# Fitting a nanobody to a bacterial glutaredoxin

This site on a bacterial glutaredoxin posed a problem of mixed chemistry: acidic side chains, which prefer water or hydrogen-bond partners, lay beside greasy ones on a largely helical surface. A binder had to accommodate both.

Target sequence: MERLADMTHKGVSVEIVAKKKGCMLCDLAIGILEEIAPEFDDGMLKWEVVIMGDRDGLRSYDELVKLCGQRPAVPSIVINERIAFDHIPDYEVLTESVRRVMVSQK

Starting nanobody: EVQLVESGGGLVQPGGSLRLSCAASGFYFSFLPMYWVRQAPGKGLEWVSEIRAFNGKKKYPQSVRGRFTISRDNAKNTLYLQMNSLRPEDTAVYYCAKRRGFGSDLLGRLDFAVRGQGTLVTVSS

Here is the predicted structure of the unmutated complex.
């Protein structure tokens, strides 16, 4: 496992894969991440929405497919290049998953 | 399209009270933390209050703690700021705000990229 530099600088990156901008489940995921972000050291948690309905989003999705090795569902949550959920989970489930991945970066 | 429309500002004497409102539309208001920020003449934006979406926790800087109260009515998509014991230094344009739809604690912590037109509060004797 080639992780020495990753373990010293790697945080948690979350991609919210969505069909279109402003969807209800997208806002849910964004709100959850915004509320838990202060629990982590500066620079350790990032997120973005990958919108399948525009050109930049389709490009980002293609890169995500390469990184994950399979196609994420729409909607879905990808955490650190792994498809974590094939849907948008609720507050408790998403926050616990992010916290677990953060701890595993030791 | 996201819209935030502030109202309730006006002229008030020191020691007085005002209640600000913010009508929100174009996004799922009940899922997002919401903020009040203000800008005094010739100054930058100053954070005034935050209310979380899920646990309802409220936060204030020391300058307004005990005098200002943030609240939300998710059924009406409306954010409120009750301001009591107003002082001349509270004079500012007050904005309702939300953060961008992407984030990082390095880049997004102070990014209030989405805010309304503001409502002027003048505290003057």
């Amino acid at each position: 496992m080639e992780r020495l530099a990753d373990m010293t600088h790697k945080g948690v990156s979350v991609e919210i894969v969505a069909k279109k901008k402003g969807c209800m489940l997208c806002d849910l995921a964004i709100g959850i991440l915004e509320e838990i972000a202060p629990e982590f050291d500066d620079g350790m948690l990032k997120w973005e929405v990958v919108i399948m309905g525009d050109r930049d989003g389709l490009r980002s999705y293609d890169e995500l497919v390469k990184l994950c090795g399979q196609r994420p569902a729409v909607p879905s949550i990808v955490i650190n290049e792994r498809i974590a959920f094939d849907h948008i989970p609720d507050y408790e489930v998403l926050t616990e998953s992010v916290r677990r991945v953060m701890v595993s970066q030791k | 399209e996201v819209q935030l429309v502030e109202s309730g500002g006006g002229l008030v004497q020191p020691g007085g009270s005002l209640r600000l409102s913010c009508a929100a539309s174009g996004f799922y208001f009940s899922f997002l933390p919401m903020y009040w920020v203000r800008q005094a003449p010739g100054k930058g934006l100053e954070w005034v209050s935050e209310i979380r979406a899920f646990n309802g926790k409220k936060k204030y800087p020391q300058s307004v703690r005990g005098r200002f109260t943030i609240s939300r009515d998710n059924a009406k998509n409306t954010l409120y700021l009750q301001m009591n014991s107003l002082r001349p230094e509270d004079t500012a344009v007050y904005y309702c705000a939300k953060r961008r739809g992407f984030g990082s604690d390095l880049l997004g912590r102070l990014d209030f990229a989405v805010r309304g037109q503001g409502t002027l509060v003048t505290v003057s004797s």

The structures and outcomes here were a prediction model's presumably sensible guesses, and none was measured. Each step tested a substitution in the current lead, initially the starting nanobody. Numbering runs sequentially along each chain, and CDR1 to CDR3 are the nanobody's binding loops.

## Step 1: p.Phe31His

Histidine replaced CDR1's Phe31, which rested against target Met24, Asp27 and Leu28. The variant scored below the current lead and could not be placed reliably. A more polar ring probably suited the greasy methionine and leucine poorly.

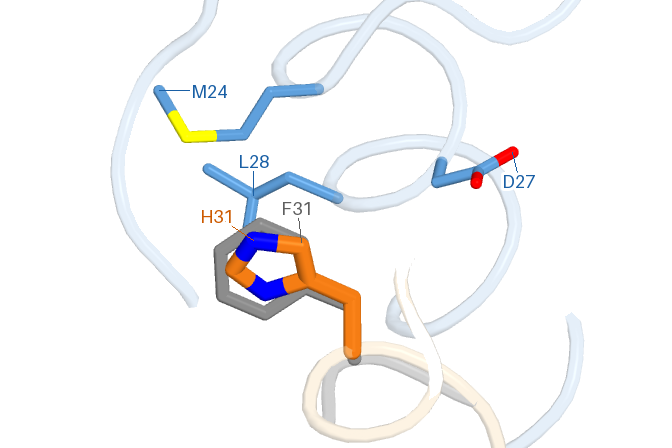
The p.Phe31His substitution, with the old side chain in gray, the new in orange, and target Met24, Asp27 and Leu28 in blue. In every panel, a dashed line is a polar contact in that particular model; the discussion ignores those that don't recur across predictions.

## Step 2: p.Ala53Val

Ala53 in CDR2, whose backbone hydrogen-bonded to target Glu35, became valine. The ranking hardly moved, so alanine stayed. Valine preserved the bond, suggesting that this position contributed mainly through its backbone.

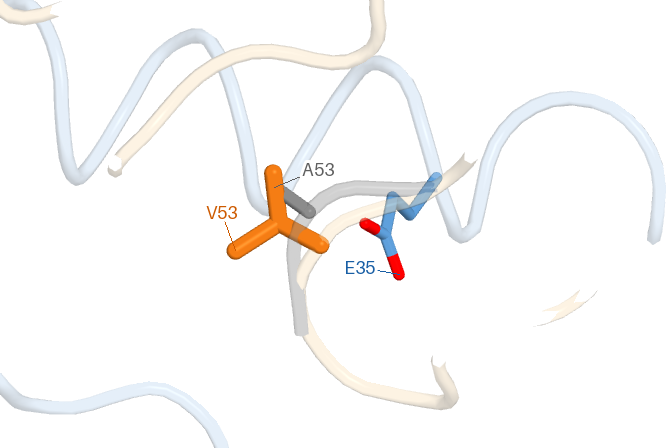
The p.Ala53Val substitution beside target Glu35.

## Step 3: p.Pro33Asn

Asparagine took the place of CDR1's Pro33, which lay against target Glu34. The modelled interaction got weaker. Asn33 only grazed Glu34, the binder shifted, and its Phe54 lost both a backbone hydrogen bond to target Glu35 and contact with target Tyr91. Proline's rigidity may have kept the neighboring loops aligned.

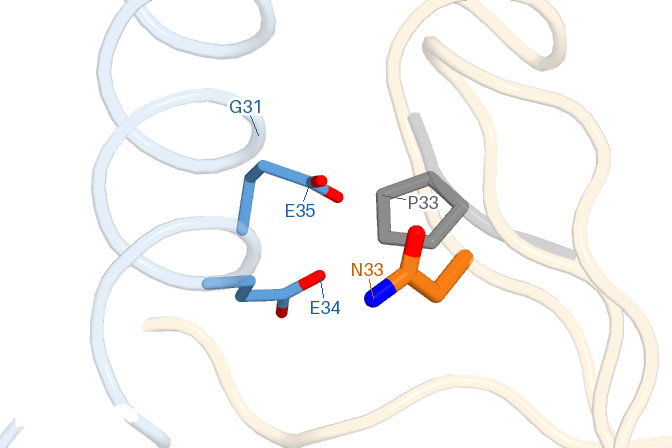
The p.Pro33Asn substitution with target Gly31, Glu34 and Glu35.

## Step 4: p.Tyr28Glu

CDR1's Tyr28 covered target Cys23, Met24 and Asp27, with a backbone hydrogen bond to the aspartate. Changing it to glutamate was computed to be unfavorable. No dependable binding arrangement emerged, perhaps because a broad ring had given way to a negative charge near Asp27.

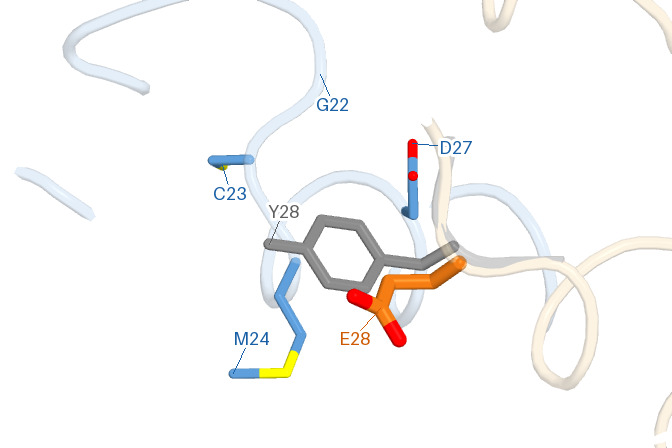
The p.Tyr28Glu substitution with target Gly22, Cys23, Met24 and Asp27.

## Step 5: p.Leu106Phe

Leu106 in CDR3, which touched target Asp42, was exchanged for phenylalanine. The variant scored about level with the current lead and was set aside. Phe106 found no consistent partner, and binder Leu32 lost contact with target Ile30. The original Asp42 contact apparently mattered little.

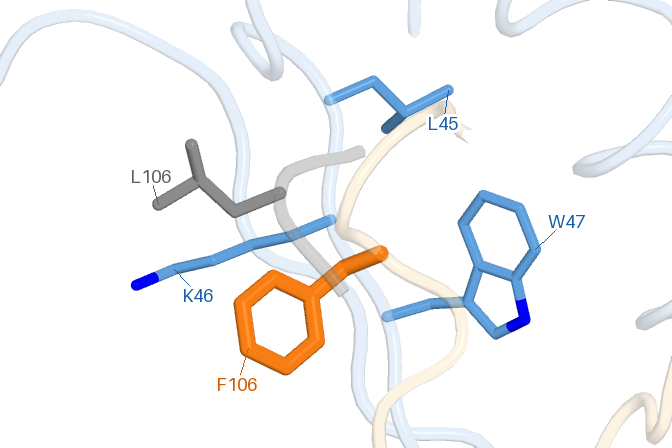
The p.Leu106Phe substitution near target Leu45, Lys46 and Trp47, with the old binder overlaid on the new pose.

## Step 6: p.Ser104Arg

Arginine replaced CDR3's Ser104, which sat against target Lys46. By the model, this variant was less likely to bind. Its position on the target was uncertain, but a long, charged side chain may have been hard to fit where a small, neutral one had been.

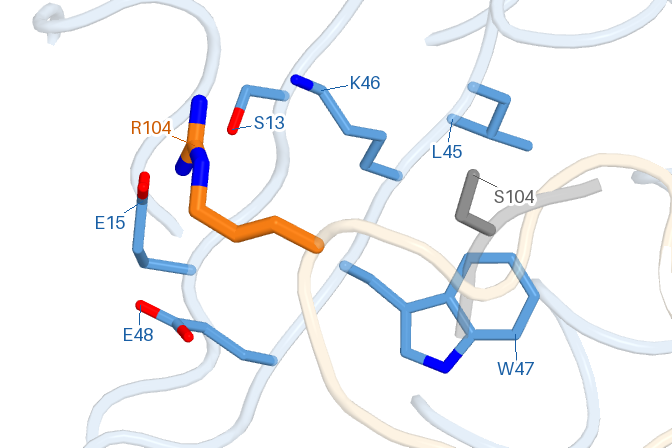
The p.Ser104Arg variant overlaid on the earlier pose, near target Lys46, Trp47 and Glu48.

## Step 7: p.Gly101Glu

Gly101 in CDR3, which only brushed target Ile30, Trp47 and Val49, became glutamate. The design ranked worse, and the model settled on no clear placement. Glycine takes little room and permits unusual backbone angles, either of which this loop may have needed.

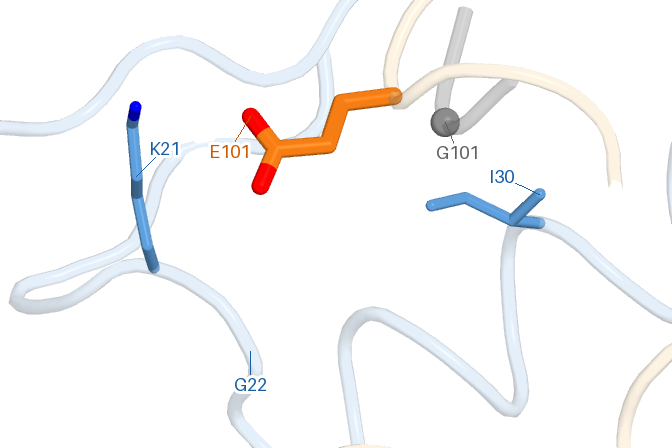
The p.Gly101Glu substitution with target Lys21, Gly22 and Ile30.

## Step 8: p.Phe31Arg

This step put arginine in place of binder Phe31, the ring contacting target Met24, Asp27 and Leu28. The substitution was computed to be unfavorable and left the complex poorly defined. Arginine can pair with aspartate, but any such attraction seemingly failed to make up for losing nonpolar packing.

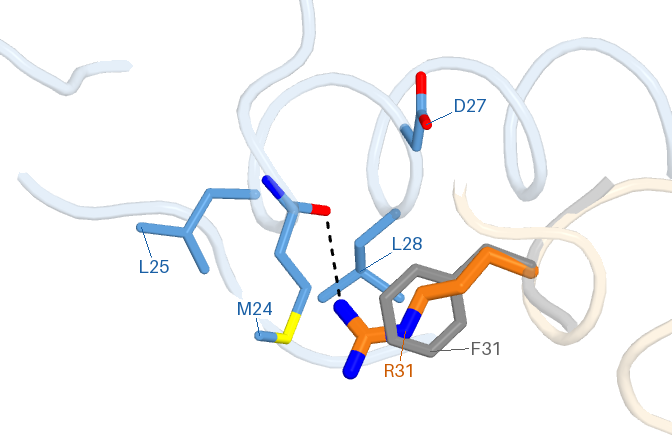
The p.Phe31Arg substitution with target Met24, Leu25, Asp27 and Leu28.

## Step 9: p.Phe31Met

Binder Phe31 was next changed to methionine, opposite the same patch of target Met24, Asp27 and Leu28. The variant scored below the current lead. Methionine reached the same residues, so the contacts alone did not explain the drop. Taken with histidine and arginine, it suggested a preference for a flat, nonpolar ring.

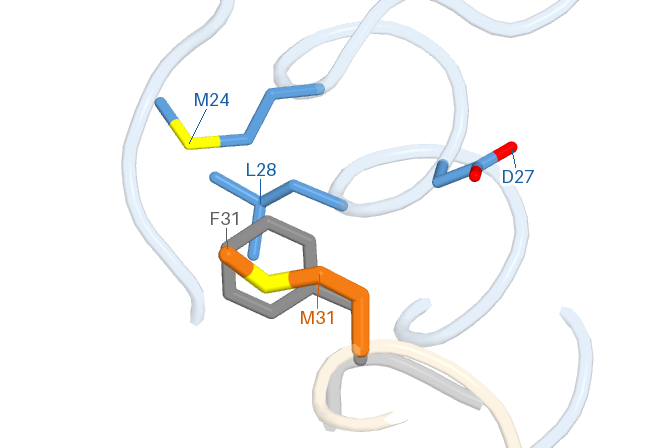
The p.Phe31Met substitution with target Met24, Asp27 and Leu28.

## Step 10: p.Gly101Val

Valine replaced binder Gly101, which lightly touched target Ile30, Trp47 and Val49. This design ranked far worse and yielded no trustworthy arrangement. Despite the greasy surroundings, a side chain branching so near the backbone probably crowded or distorted the loop.

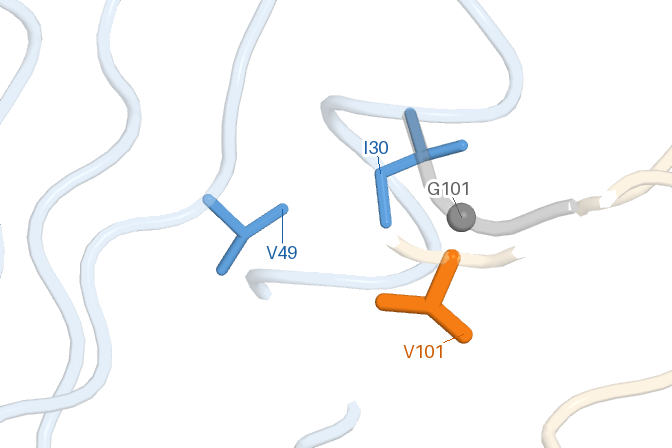
The p.Gly101Val substitution with target Ile30 and Val49.

## Step 11: p.Asp105Tyr

Tyrosine was substituted for CDR3's Asp105, which contacted target Gly43, hydrogen-bonded to its backbone and lay against the like-charged target Asp42. The modelled interaction was essentially unchanged, and aspartate stayed.

Tyr105 met target Ala37, Pro38 and Trp47 instead, while binder Gly101 gained a backbone hydrogen bond to Trp47. These gains and the relief of repulsion may simply have balanced the contacts given up.

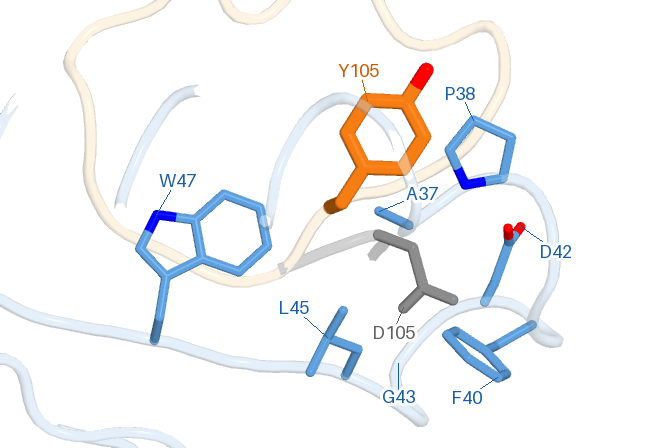
The p.Asp105Tyr substitution with target Ala37, Pro38, Asp42, Gly43 and Trp47.

## Step 12: p.Ser104Asp

Binder Ser104, next to target Lys46, became aspartate. The model judged binding less likely and could not position the variant with confidence. Since both charges had fared poorly here, a small, neutral residue seemed to matter more than a possible salt bridge to lysine.

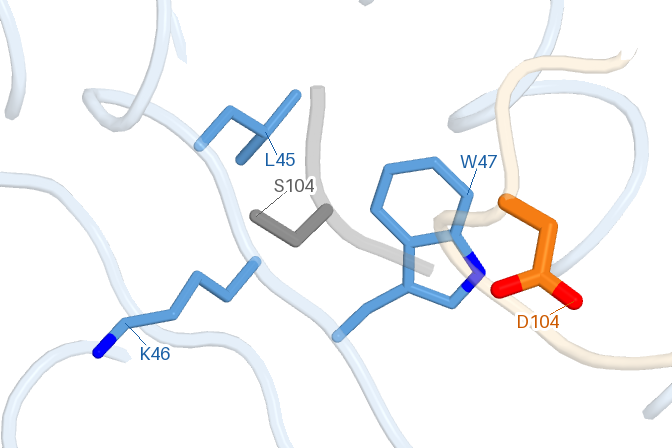
The p.Ser104Asp variant overlaid on the earlier pose, near target Leu45, Lys46 and Trp47.

## Step 13: p.Leu32Phe

Phenylalanine replaced CDR1's Leu32, which leaned on target Asp27 and Ile30. The variant scored far above the starting nanobody and became the current lead.

Phe32 kept those contacts and extended to target Gly31 and Glu34, although binder Phe54 no longer reached Gly31. A glycine leaves a shallow hollow on a helix, and the broad ring probably covered it more fully than leucine could.

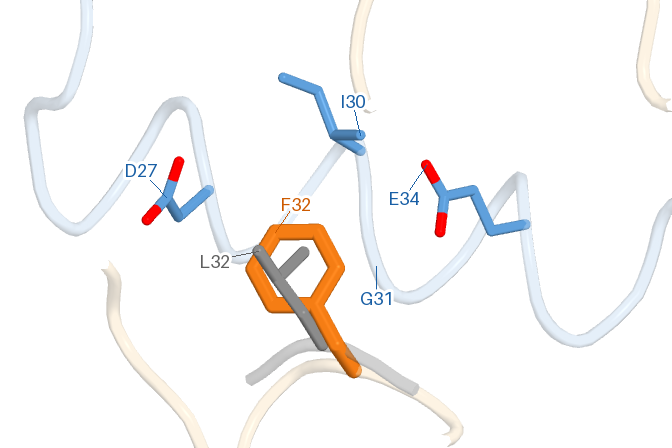
The p.Leu32Phe substitution with target Asp27, Ile30, Gly31 and Glu34.

## Step 14: p.Asn55Thr

With binder Phe32 in place, threonine replaced CDR2's Asn55, whose backbone hydrogen-bonded to target Glu35. The modelled interaction got stronger, and the substitution was carried forward.

Thr55 retained the backbone bond, added a side-chain hydrogen bond to Glu35 and nestled against target Tyr91. Its mixed character likely suited this spot, offering a hydroxyl to the acid and a methyl to the ring.

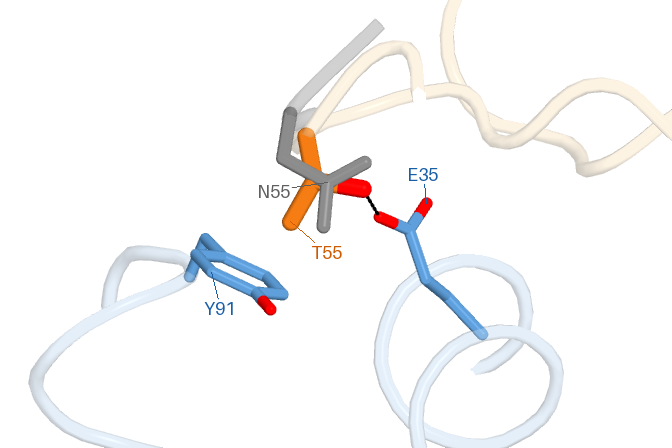
The p.Asn55Thr substitution with target Glu35 and Tyr91.

## Step 15: p.Gly101Arg

In the current lead, Gly101 made a backbone hydrogen bond to target Glu34. Arginine in its place ranked worse. Arg101 had no stable partner, binder Pro33 lost contact with target Glu35, and binder Thr55 parted from target Tyr91. Acidic, greasy and basic replacements had all lost ground, pointing to glycine's size or flexibility as the likely requirement.

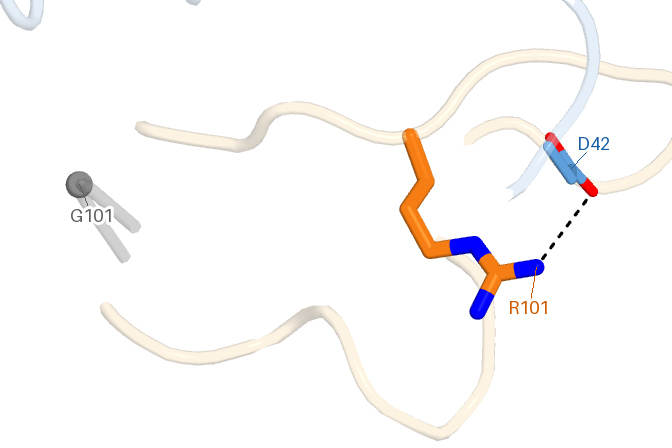
The p.Gly101Arg substitution and target Asp42, with the old binder overlaid on the new pose.

## Step 16: p.Phe102Tyr

CDR3's Phe102, by then only skimming target Trp47, became tyrosine. The change was computed to be roughly neutral and was not kept. Tyr102 settled against target Ile30 while binder Thr55 lost contact with target Tyr91, possibly an even trade.

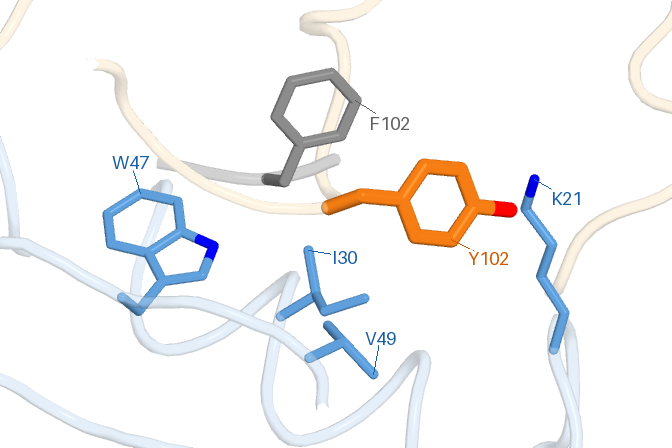
The p.Phe102Tyr substitution with target Lys21, Ile30, Trp47 and Val49.

## What this target wants from a binder

The best design combined p.Leu32Phe and p.Asn55Thr. It ranked far better than the start, and its interface was predicted with moderate confidence.

Final sequence: EVQLVESGGGLVQPGGSLRLSCAASGFYFSFFPMYWVRQAPGKGLEWVSEIRAFTGKKKYPQSVRGRFTISRDNAKNTLYLQMNSLRPEDTAVYYCAKRRGFGSDLLGRLDFAVRGQGTLVTVSS

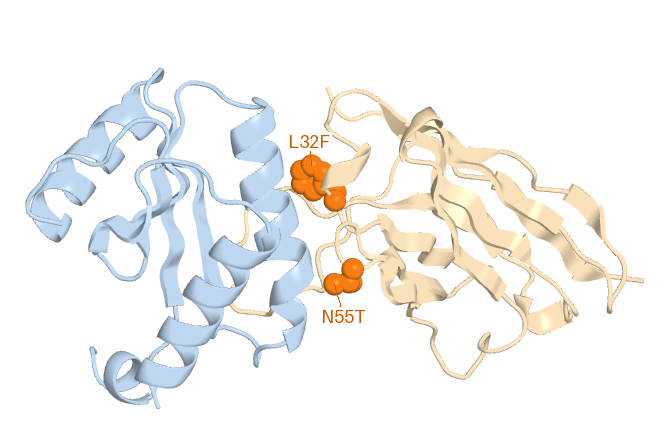
The final complex, with the target in pale blue, the binder in pale orange, and binder Phe32 and Thr55 side chains as orange spheres.

The predictions favored aromatic rings along the target helix: binder Tyr28 and Phe31 around target Met24 and Asp27, and above all binder Phe32 over target Gly31, followed by a rigid Pro33. Binder Phe54 covered target Leu28, Ile32 and Tyr91, though no alternative was tested there.

The target's glutamates appeared well served by neutral hydrogen-bond partners. Glu35 engaged the backbone of binder residues 53 to 55 and the hydroxyl of Thr55, while Glu34 engaged the backbone of binder Gly101. Binder Gly103 also paired backbone to backbone with target Trp47.

The substitutions tried at binder positions 53, 102, 105 and 106 made little difference. The predictions argued against giving up the rings at 28 and 31 or the proline at 33, placing either charge at 104, or adding a side chain at 101.